# A nanobody against COP9 signalosome subunit 4

A helical surface rich in charged and polar side chains is a demanding site: a binder must replace the water it displaces with well-placed hydrogen bonds. Here that surface belonged to subunit 4 of the rat COP9 signalosome, and the binder was a nanobody. All structures and binding effects described were computed, and none was measured.

Target sequence: MAAAVRQDLAQLMNSSGSHKDLAGKYRQILEKAIQLSGTEQLEALKAFVEAMVNENVSLVISRQLLTDFCTHLPNLPDSTAKEVYHFTLEKVQPRVISFEEQVASIRQRLASIYEKEEDWRNAAQVLVGIPLETGQKYSKHCT

Starting nanobody: EVQLVESGGGVVQPGGSLRLSCVASRIDVSLWVGAWYRQTPGNQRDWLATIYPDDNKVYADSVKGRFTVSRDNAKNTVYLQMNSLRPEDTALYYCRDYINNYWGQGTLVTVSS

Structure prediction before any mutation:
């Protein structure tokens, strides 16, 4: 249930431990969220993203778990993946410099979904958001 | 092309053990986020376990304590050790590469008297 995922995240965010131990516990919660379906899956994944960008979670953990998050997204229906990716891009925006690699990966994967749908306008738009300085490493802009 | 080949399935009595193997080609399992699933006829595939490159492992509640996932990088192989097997564990078992979303062909496990 999405509510159980939110409760687990809240409890873990108040926990202490090594980064490795905490990352393992977050991975367990991430897998629970991925194995849900429909609206419950979407709600649980959004809650997970909100937890990862919360200032109470160390940046080392947040980067690792957002990377793990992106590796799990092929397990989702494309419509759910698009909504979750857009939500993630919105939530990381205040700290986008801290997540440059994850943001670039998310934008590329989101663009691939739009390309599969032959939605070339949205495919191009999601890639444009890559910051210029970092985007020289990750950019696929058509010019 | 990534290719995943499961083996080690067979017929075993309740309470017995089996070790399944998933041999990967064209992908280095040391970098892998790999998973085991199982499927009974007419049902969706059920997730069992995931192993990460840093050797962190997560399990479904239904198998925690009985099943163990592991990796042997020298053999480019991921294993599922299944202990205390029950008739309900009878299924086709698959390994999965989460990064590239590839599935193996499956190996059949039958738990019966």
């Amino acid at each position: 249930m999405a509510a159980a995922v939110r409760q687990d995240l809240a409890q873990l965010m108040n926990s202490s431990g090594s980064h490795k131990d905490l990352a393992g516990k977050y991975r367990q919660i991430l897998e629970k969220a991925i194995q849900l379906s429909g609206t419950e899956q979407l709600e649980a994944l959004k809650a997970f993203v909100e937890a990862m960008v919360n200032e109470n979670v160390s940046l080392v953990i947040s980067r690792q778990l957002l990377t793990d998050f992106c590796t799990h997204l092929p397990n989702l229906p494309d419509s759910t993946a698009k909504e979750v990716y857009h939500f993630t891009l919105e939530k990381v925006q205040p700290r986008v410099i801290s997540f440059e690699e994850q943001v670039a990966s998310i934008r590329q994967r989101l663009a691939s979904i739009y390309e599969k749908e032959e939605d070339w306008r949205n495919a191009a738009q999601v890639l444009v958001g890559i910051p210029l300085e970092t985007g020289q490493k990750y950019s696929k802009h058509c010019t | 092309e990534v290719q995943l080949v499961e083996s080690g399935g067979g017929v075993v009595q309740p309470g017995g053990s089996l070790r399944l193997s998933c041999v990967a080609s064209r992908i280095d399992v040391s970098l892998w986020v790999g998973a085991w699933y199982r499927q009974t006829p007419g049902n969706q595939r059920d997730w069992l376990a995931t192993i990460y490159p840093d050797d962190n492992k997560v399990y479904a509640d239904s198998v925690k304590g009985r099943f163990t996932v592991s990796r042997d990088n020298a053999k480019n192989t991921v294993y599922l050790q299944m202990n205390s097997l029950r008739p309900e564990d009878t299924a086709l078992y698959y390994c999965r590469d989460y990064i590239n979303n590839y599935w193996g062909q499956g190996t059949l496990v039958t738990v019966s008297s």

Numbering runs sequentially along each chain, without an antibody scheme. Each variant was built on, and compared with, the best design so far, called the parent.

## The contacts at Arg27 and Glu31

Changing the nanobody's Asp54 to Leu and Tyr98 to Gln gave a poorer predicted binder. Asp54 in CDR2 had formed a salt bridge with target Arg27, while Tyr98 in CDR3 had hydrogen-bonded to target Glu31 and rested against His72 and Asn75. The variant docked differently, with Leu54 against target Val128 and Gln98 against Trp120.

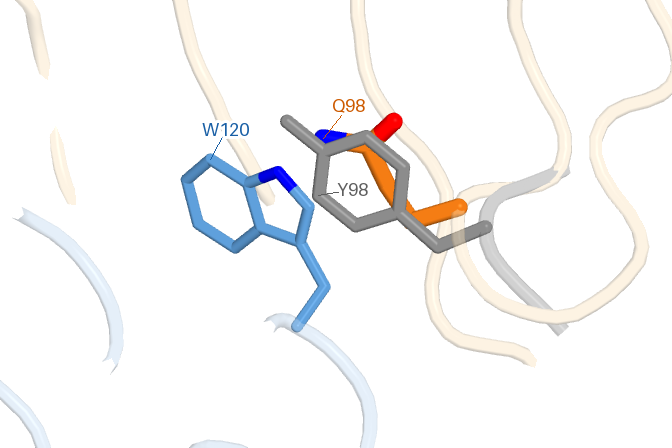
Tyr98 to Gln near target Trp120, with the parent overlaid on the new pose; old side chains are gray, new ones orange and target residues blue. Each close-up shows one of several predicted models, with close polar atoms joined by dashes; the text goes by what most predictions agree on, which may be fewer bonds.

With Thr50 to Phe and Tyr59 to Val, both in CDR2, the nanobody was predicted to bind far worse. No reliable pose emerged. Thr50 had hydrogen-bonded to target Glu31, which Phe cannot do. Tyr59 had bonded to target Gln28 through a backbone contact, so its replacement is harder to interpret.

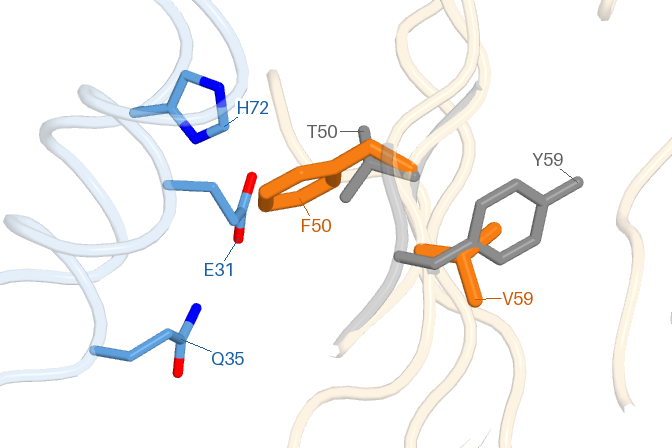
Thr50 to Phe and Tyr59 to Val on the parent's pose, near target Glu31, Gln35 and His72.

## The helix carrying Asp68 and Thr71

Val33 to Tyr in CDR1, together with Ile99 to Thr in CDR3, outperformed the parent in silico. Val33 had only grazed target Thr71, whereas the longer Tyr lay against Thr71 and Asp68 and hydrogen-bonded to the latter. Residue 99 went from no lasting contact to brushing Thr71, and nanobody Tyr52 and Val58 gained contacts with target Glu31. The ring seems the likelier contributor, though it was not tested alone. This variant became the parent.

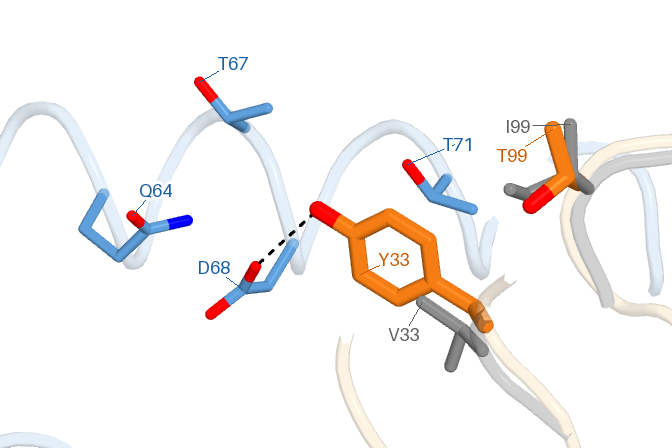
Val33 to Tyr and Ile99 to Thr beside target Asp68 and Thr71.

Tyr33 to Phe plus Arg96 to Asn was expected to hurt badly. The complex could no longer be modelled with confidence. Phe lacked the hydroxyl that had reached target Asp68, and Asn was much shorter than the CDR3 arginine that had bonded to and lain against target Asn75.

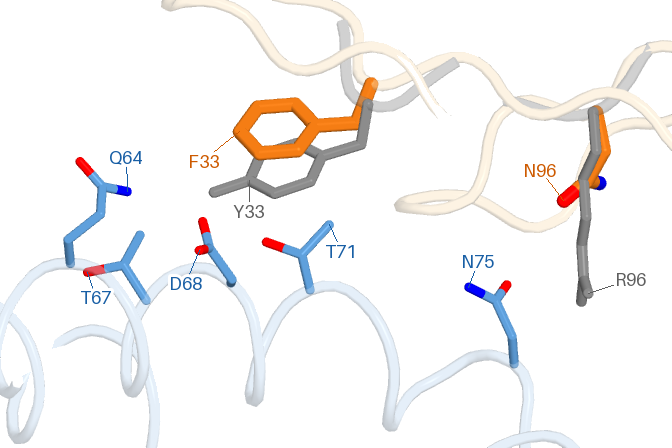
Tyr33 to Phe and Arg96 to Asn on the parent's pose, near target Asp68, Thr71 and Asn75.

## CDR2 and its CDR1 neighbours

A variant carrying Thr50 to Tyr and Val58 to Leu was a far poorer predicted binder, without a dependable pose. Thr50 had bonded to target Glu31, and Val58 had nestled against Arg27, Gln28 and Glu31. Enlarging both may have crowded this helix.

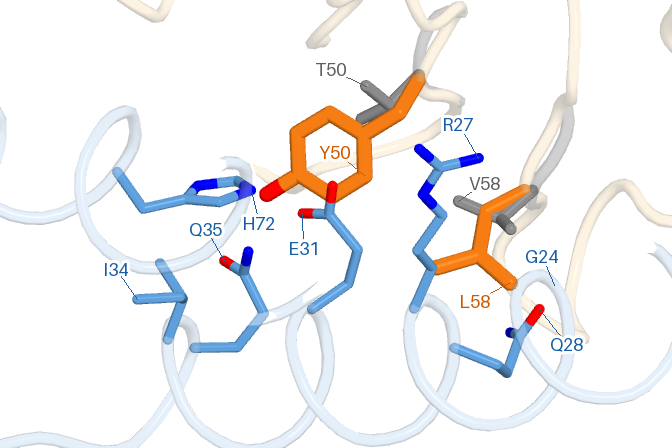
Thr50 to Tyr and Val58 to Leu on the parent's pose, facing target Arg27, Gln28 and Glu31.

Asn56 to Gln with Lys57 to Gln, both in CDR2, was predicted to bind better. Asn56 had contacted target Arg27. One methylene longer, Gln56 kept that hydrogen bond, added bonds to the backbone of target Lys20 and Gly24, and lay against Gly24. Residue 57 made no stable contact in either form, suggesting that reach at 56 mattered more. In CDR3, Tyr98 and Asn101 gained hydrogen bonds to target Asn75, while Arg96 lost its own. Both mutations were carried into the new parent.

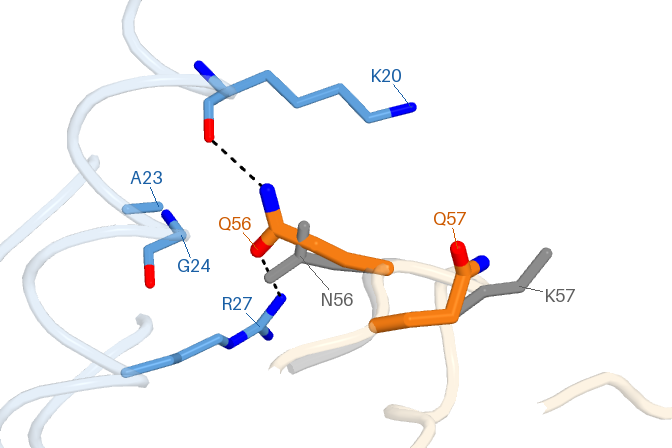
Asn56 to Gln and Lys57 to Gln, with target Lys20, Gly24 and Arg27.

Leu31 to Ile in CDR1 and Asp55 to Gly in CDR2 left predicted binding essentially unchanged. Neither position held on to the target before or after. New contacts elsewhere, including a bond from nanobody Asp61 to target Gln28, brought no clear benefit, and the parent stayed.

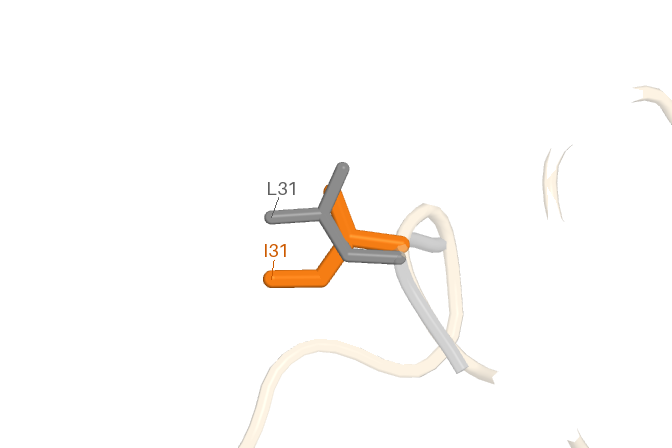
Leu31 to Ile, with no target residue near enough to draw.

Pairing Leu31 to Ile with Trp32 to Met was likewise neutral in silico. Neither CDR1 position engaged the target consistently, in parent or variant. Nanobody Tyr98 gained packing against target Glu31, while Val58 lost it against Arg27.

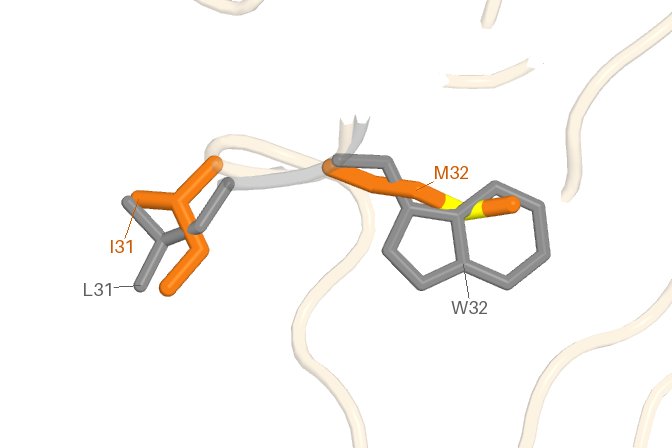
Leu31 to Ile and Trp32 to Met, with no target residue in range.

Thr50 to Tyr combined with Gln56 to Leu was predicted to bind much worse, and its placement was uncertain. Leu could not supply the amide's hydrogen bonds to target Lys20, Gly24 and Arg27, and a large ring again replaced the small hydroxyl side chain at Glu31.

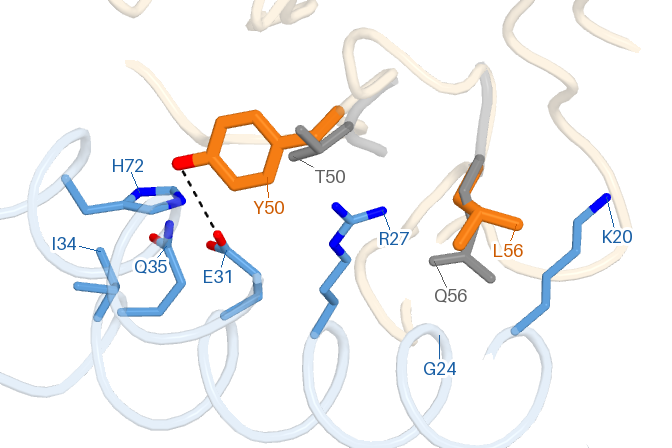
Thr50 to Tyr and Gln56 to Leu near target Lys20, Gly24, Arg27 and Glu31.

## The tyrosines between the helices

Tyr52 to Trp and Tyr98 to Phe together underperformed severely in silico, yielding no trustworthy pose. Both tyrosines had hydrogen-bonded to target Glu31, with Tyr52 in CDR2 also lying against Arg27 and Asp68, and Tyr98 against His72. The replacements remained aromatic but lacked hydroxyls, suggesting that rings alone may not satisfy this carboxylate.

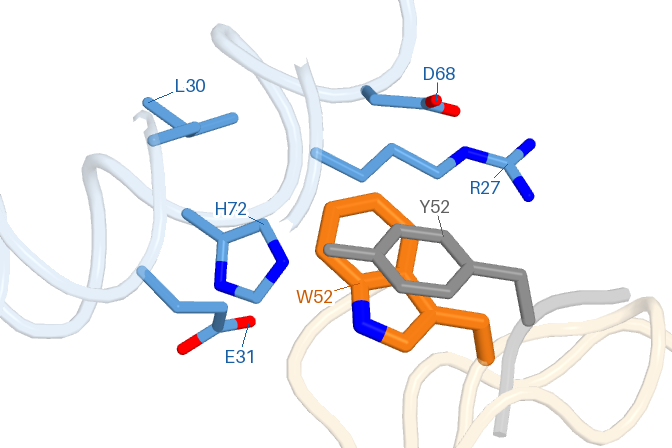
Tyr52 to Trp among target Arg27, Glu31, Asp68 and His72.

Tyr33 to Asn with Tyr52 to Pro was expected to hurt greatly. No convincing complex formed in the model. Both rings that had covered target Asp68 were gone, and proline may also have distorted CDR2.

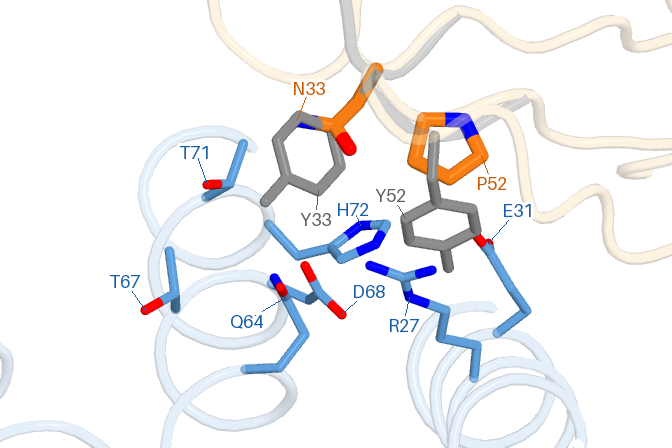
Tyr33 to Asn and Tyr52 to Pro on the parent's pose, around target Arg27, Glu31 and Asp68.

## Charges around Arg27

Mutating Val58 to Arg and Arg96 to Ser produced a much poorer predicted binder that could not be placed reliably. A long, positive side chain replaced the valine packed against target Arg27, inviting repulsion, while Ser probably fell short of target Asn75, which Arg96 had touched.

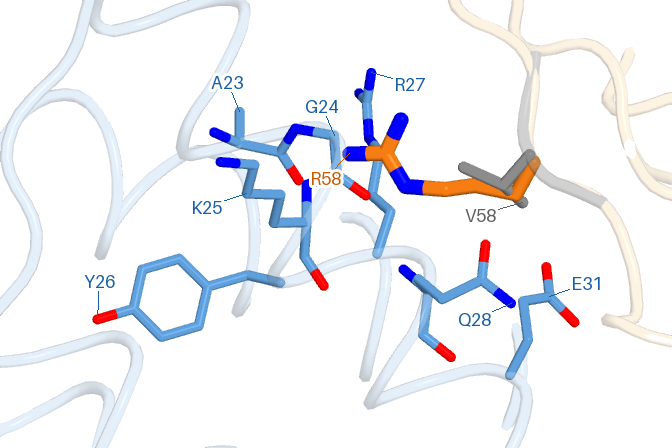
Val58 to Arg on the parent's pose, near target Arg27, Gln28 and Glu31.

The nanobody's Asp28 to Pro, in CDR1, with Gln56 to Glu was predicted to bind far worse. Its docking was unresolved. Asp28 had made no persistent contact, though proline could have reshaped the loop. Glu might seem suited to target Arg27, but unlike Gln it cannot donate hydrogen bonds to backbone carbonyls, such as those of Lys20 and Gly24.

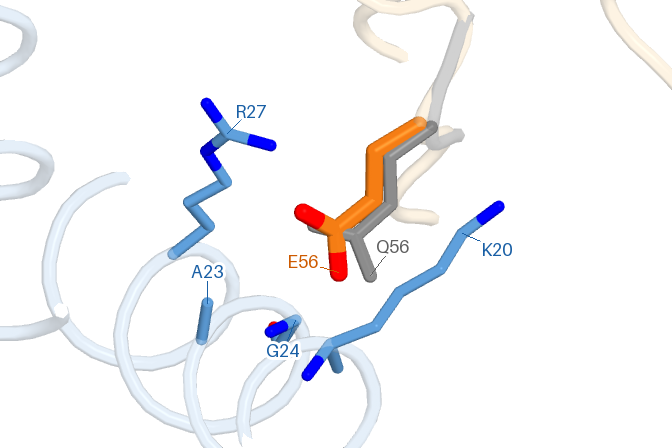
Gln56 to Glu on the parent's pose, near target Lys20, Gly24 and Arg27.

Asp54 to Tyr alongside Tyr98 to Thr underperformed by a wide margin in silico. Tyr54 found no stable partner in place of the salt bridge to target Arg27. Thr98 retained contact with target His72 and the backbone bond to Asn75, but lost the bond to Glu31. Nanobody Gln56 also released the backbone of target Lys20 and Gly24.

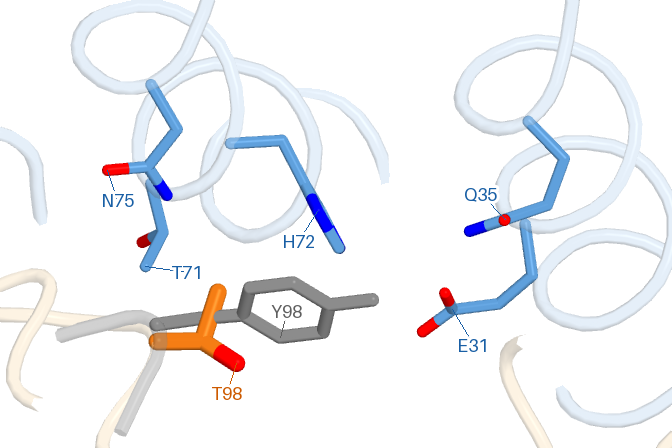
Tyr98 to Thr near target Glu31, His72 and Asn75.

## The stretch from Asp68 to Asn75

Tyr33 to Lys and Val58 to Leu made a far poorer predicted binder. Lys33 hydrogen-bonded to target Thr71, His72 and the backbone of Asp68, but gave up the ring's packing. Leu58 kept target Arg27 and Gln28 but lost Glu31, and nanobody Gln56, Tyr98 and Asn101 also shed contacts. The new polar bonds apparently could not offset these losses.

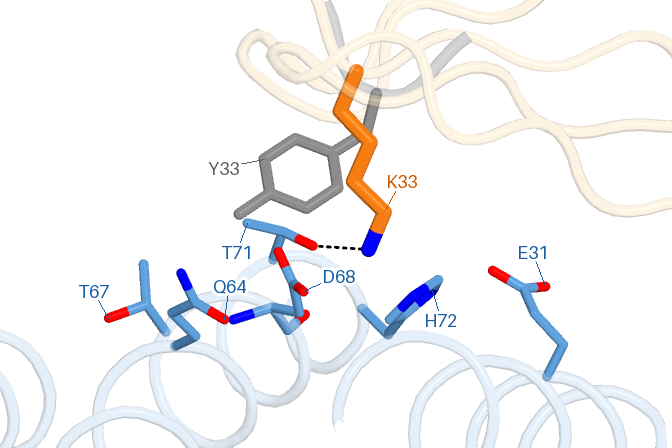
Tyr33 to Lys near target Asp68, Thr71 and His72.

Tyr33 to Phe with Asn101 to Ile, in CDR3, was predicted to bind about as well as the parent, which was retained. Phe33 lost the bond to target Asp68 but packed against Asp68, Thr71 and His72. Ile101 traded a bond to target Asn75 for packing against Pro74 and Asn75. The ring at 33 thus seems more important than its hydroxyl, which casts suspicion on Arg96 to Asn in the earlier Phe33 variant.

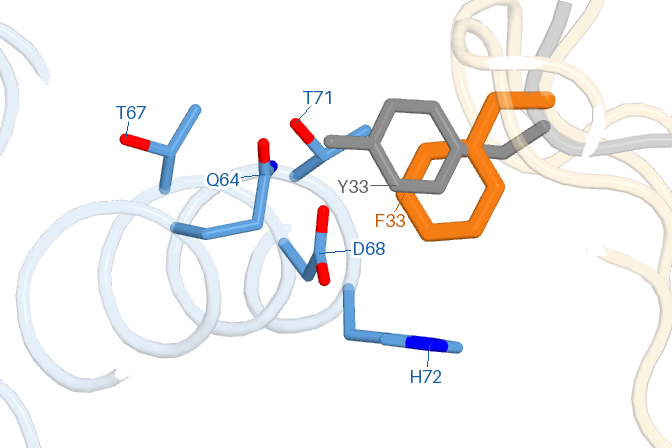
Tyr33 to Phe beside target Asp68, Thr71 and His72.

## The residues facing Arg27

Tyr52 to His plus Asp54 to Ser was expected to hurt substantially, and no credible pose remained. The smaller His may not have spanned target Arg27, Glu31 and Asp68 as Tyr had, and neutral Ser could not form the salt bridge to Arg27.

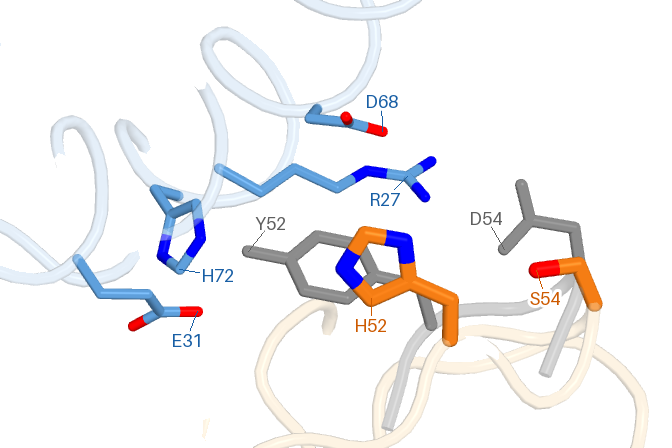
Tyr52 to His and Asp54 to Ser on the parent's pose, near target Arg27, Glu31 and Asp68.

With Asp54 to Ser and Arg96 to Ile, the variant was predicted to bind much worse, again without a settled pose. It removed the charge paired with target Arg27 and the long side chain against Asn75. Either could have been responsible; Arg96's modest contact alone does little to explain so large a loss.

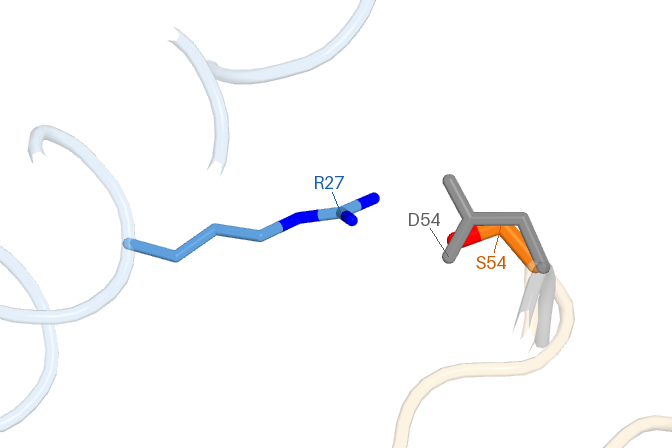
Asp54 to Ser on the parent's pose, beside target Arg27.

## What the target wants from a binder

The best design carried Val33 to Tyr, Asn56 to Gln, Lys57 to Gln and Ile99 to Thr. It was predicted to bind far better than the starting nanobody, with a confidently modelled interface.

Its sequence: EVQLVESGGGVVQPGGSLRLSCVASRIDVSLWYGAWYRQTPGNQRDWLATIYPDDQQVYADSVKGRFTVSRDNAKNTVYLQMNSLRPEDTALYYCRDYTNNYWGQGTLVTVSS

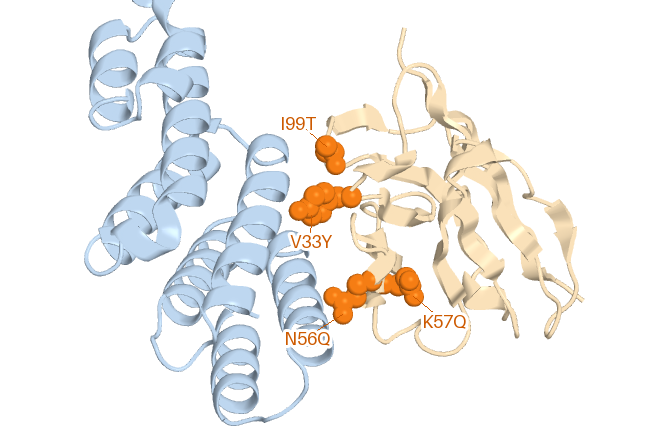
The final complex, with the target pale blue, the nanobody pale orange and the mutated side chains as orange spheres.

Because mutations came in pairs, individual preferences remain inferences. The predictions favor hydroxyl groups from nanobody Thr50, Tyr52 and Tyr98 around target Glu31, with framework Trp47 and compact Val58 packed alongside. They favor Asp54 opposite target Arg27, a long neutral amide at 56 to reach the helix backbone, and an aromatic ring at 33 over target Asp68 and Thr71. Near target Asn75, they favor keeping Arg96, while position 101 appeared to accept Asn or Ile.

Nanobody positions 31, 32 and 55 tolerated the changes tried but offered no gain. The predictions argue against rings at 50, larger side chains at 58, Leu or Glu at 56, removing the charge at 54 or 96, and replacing the tyrosines at 52 and 98.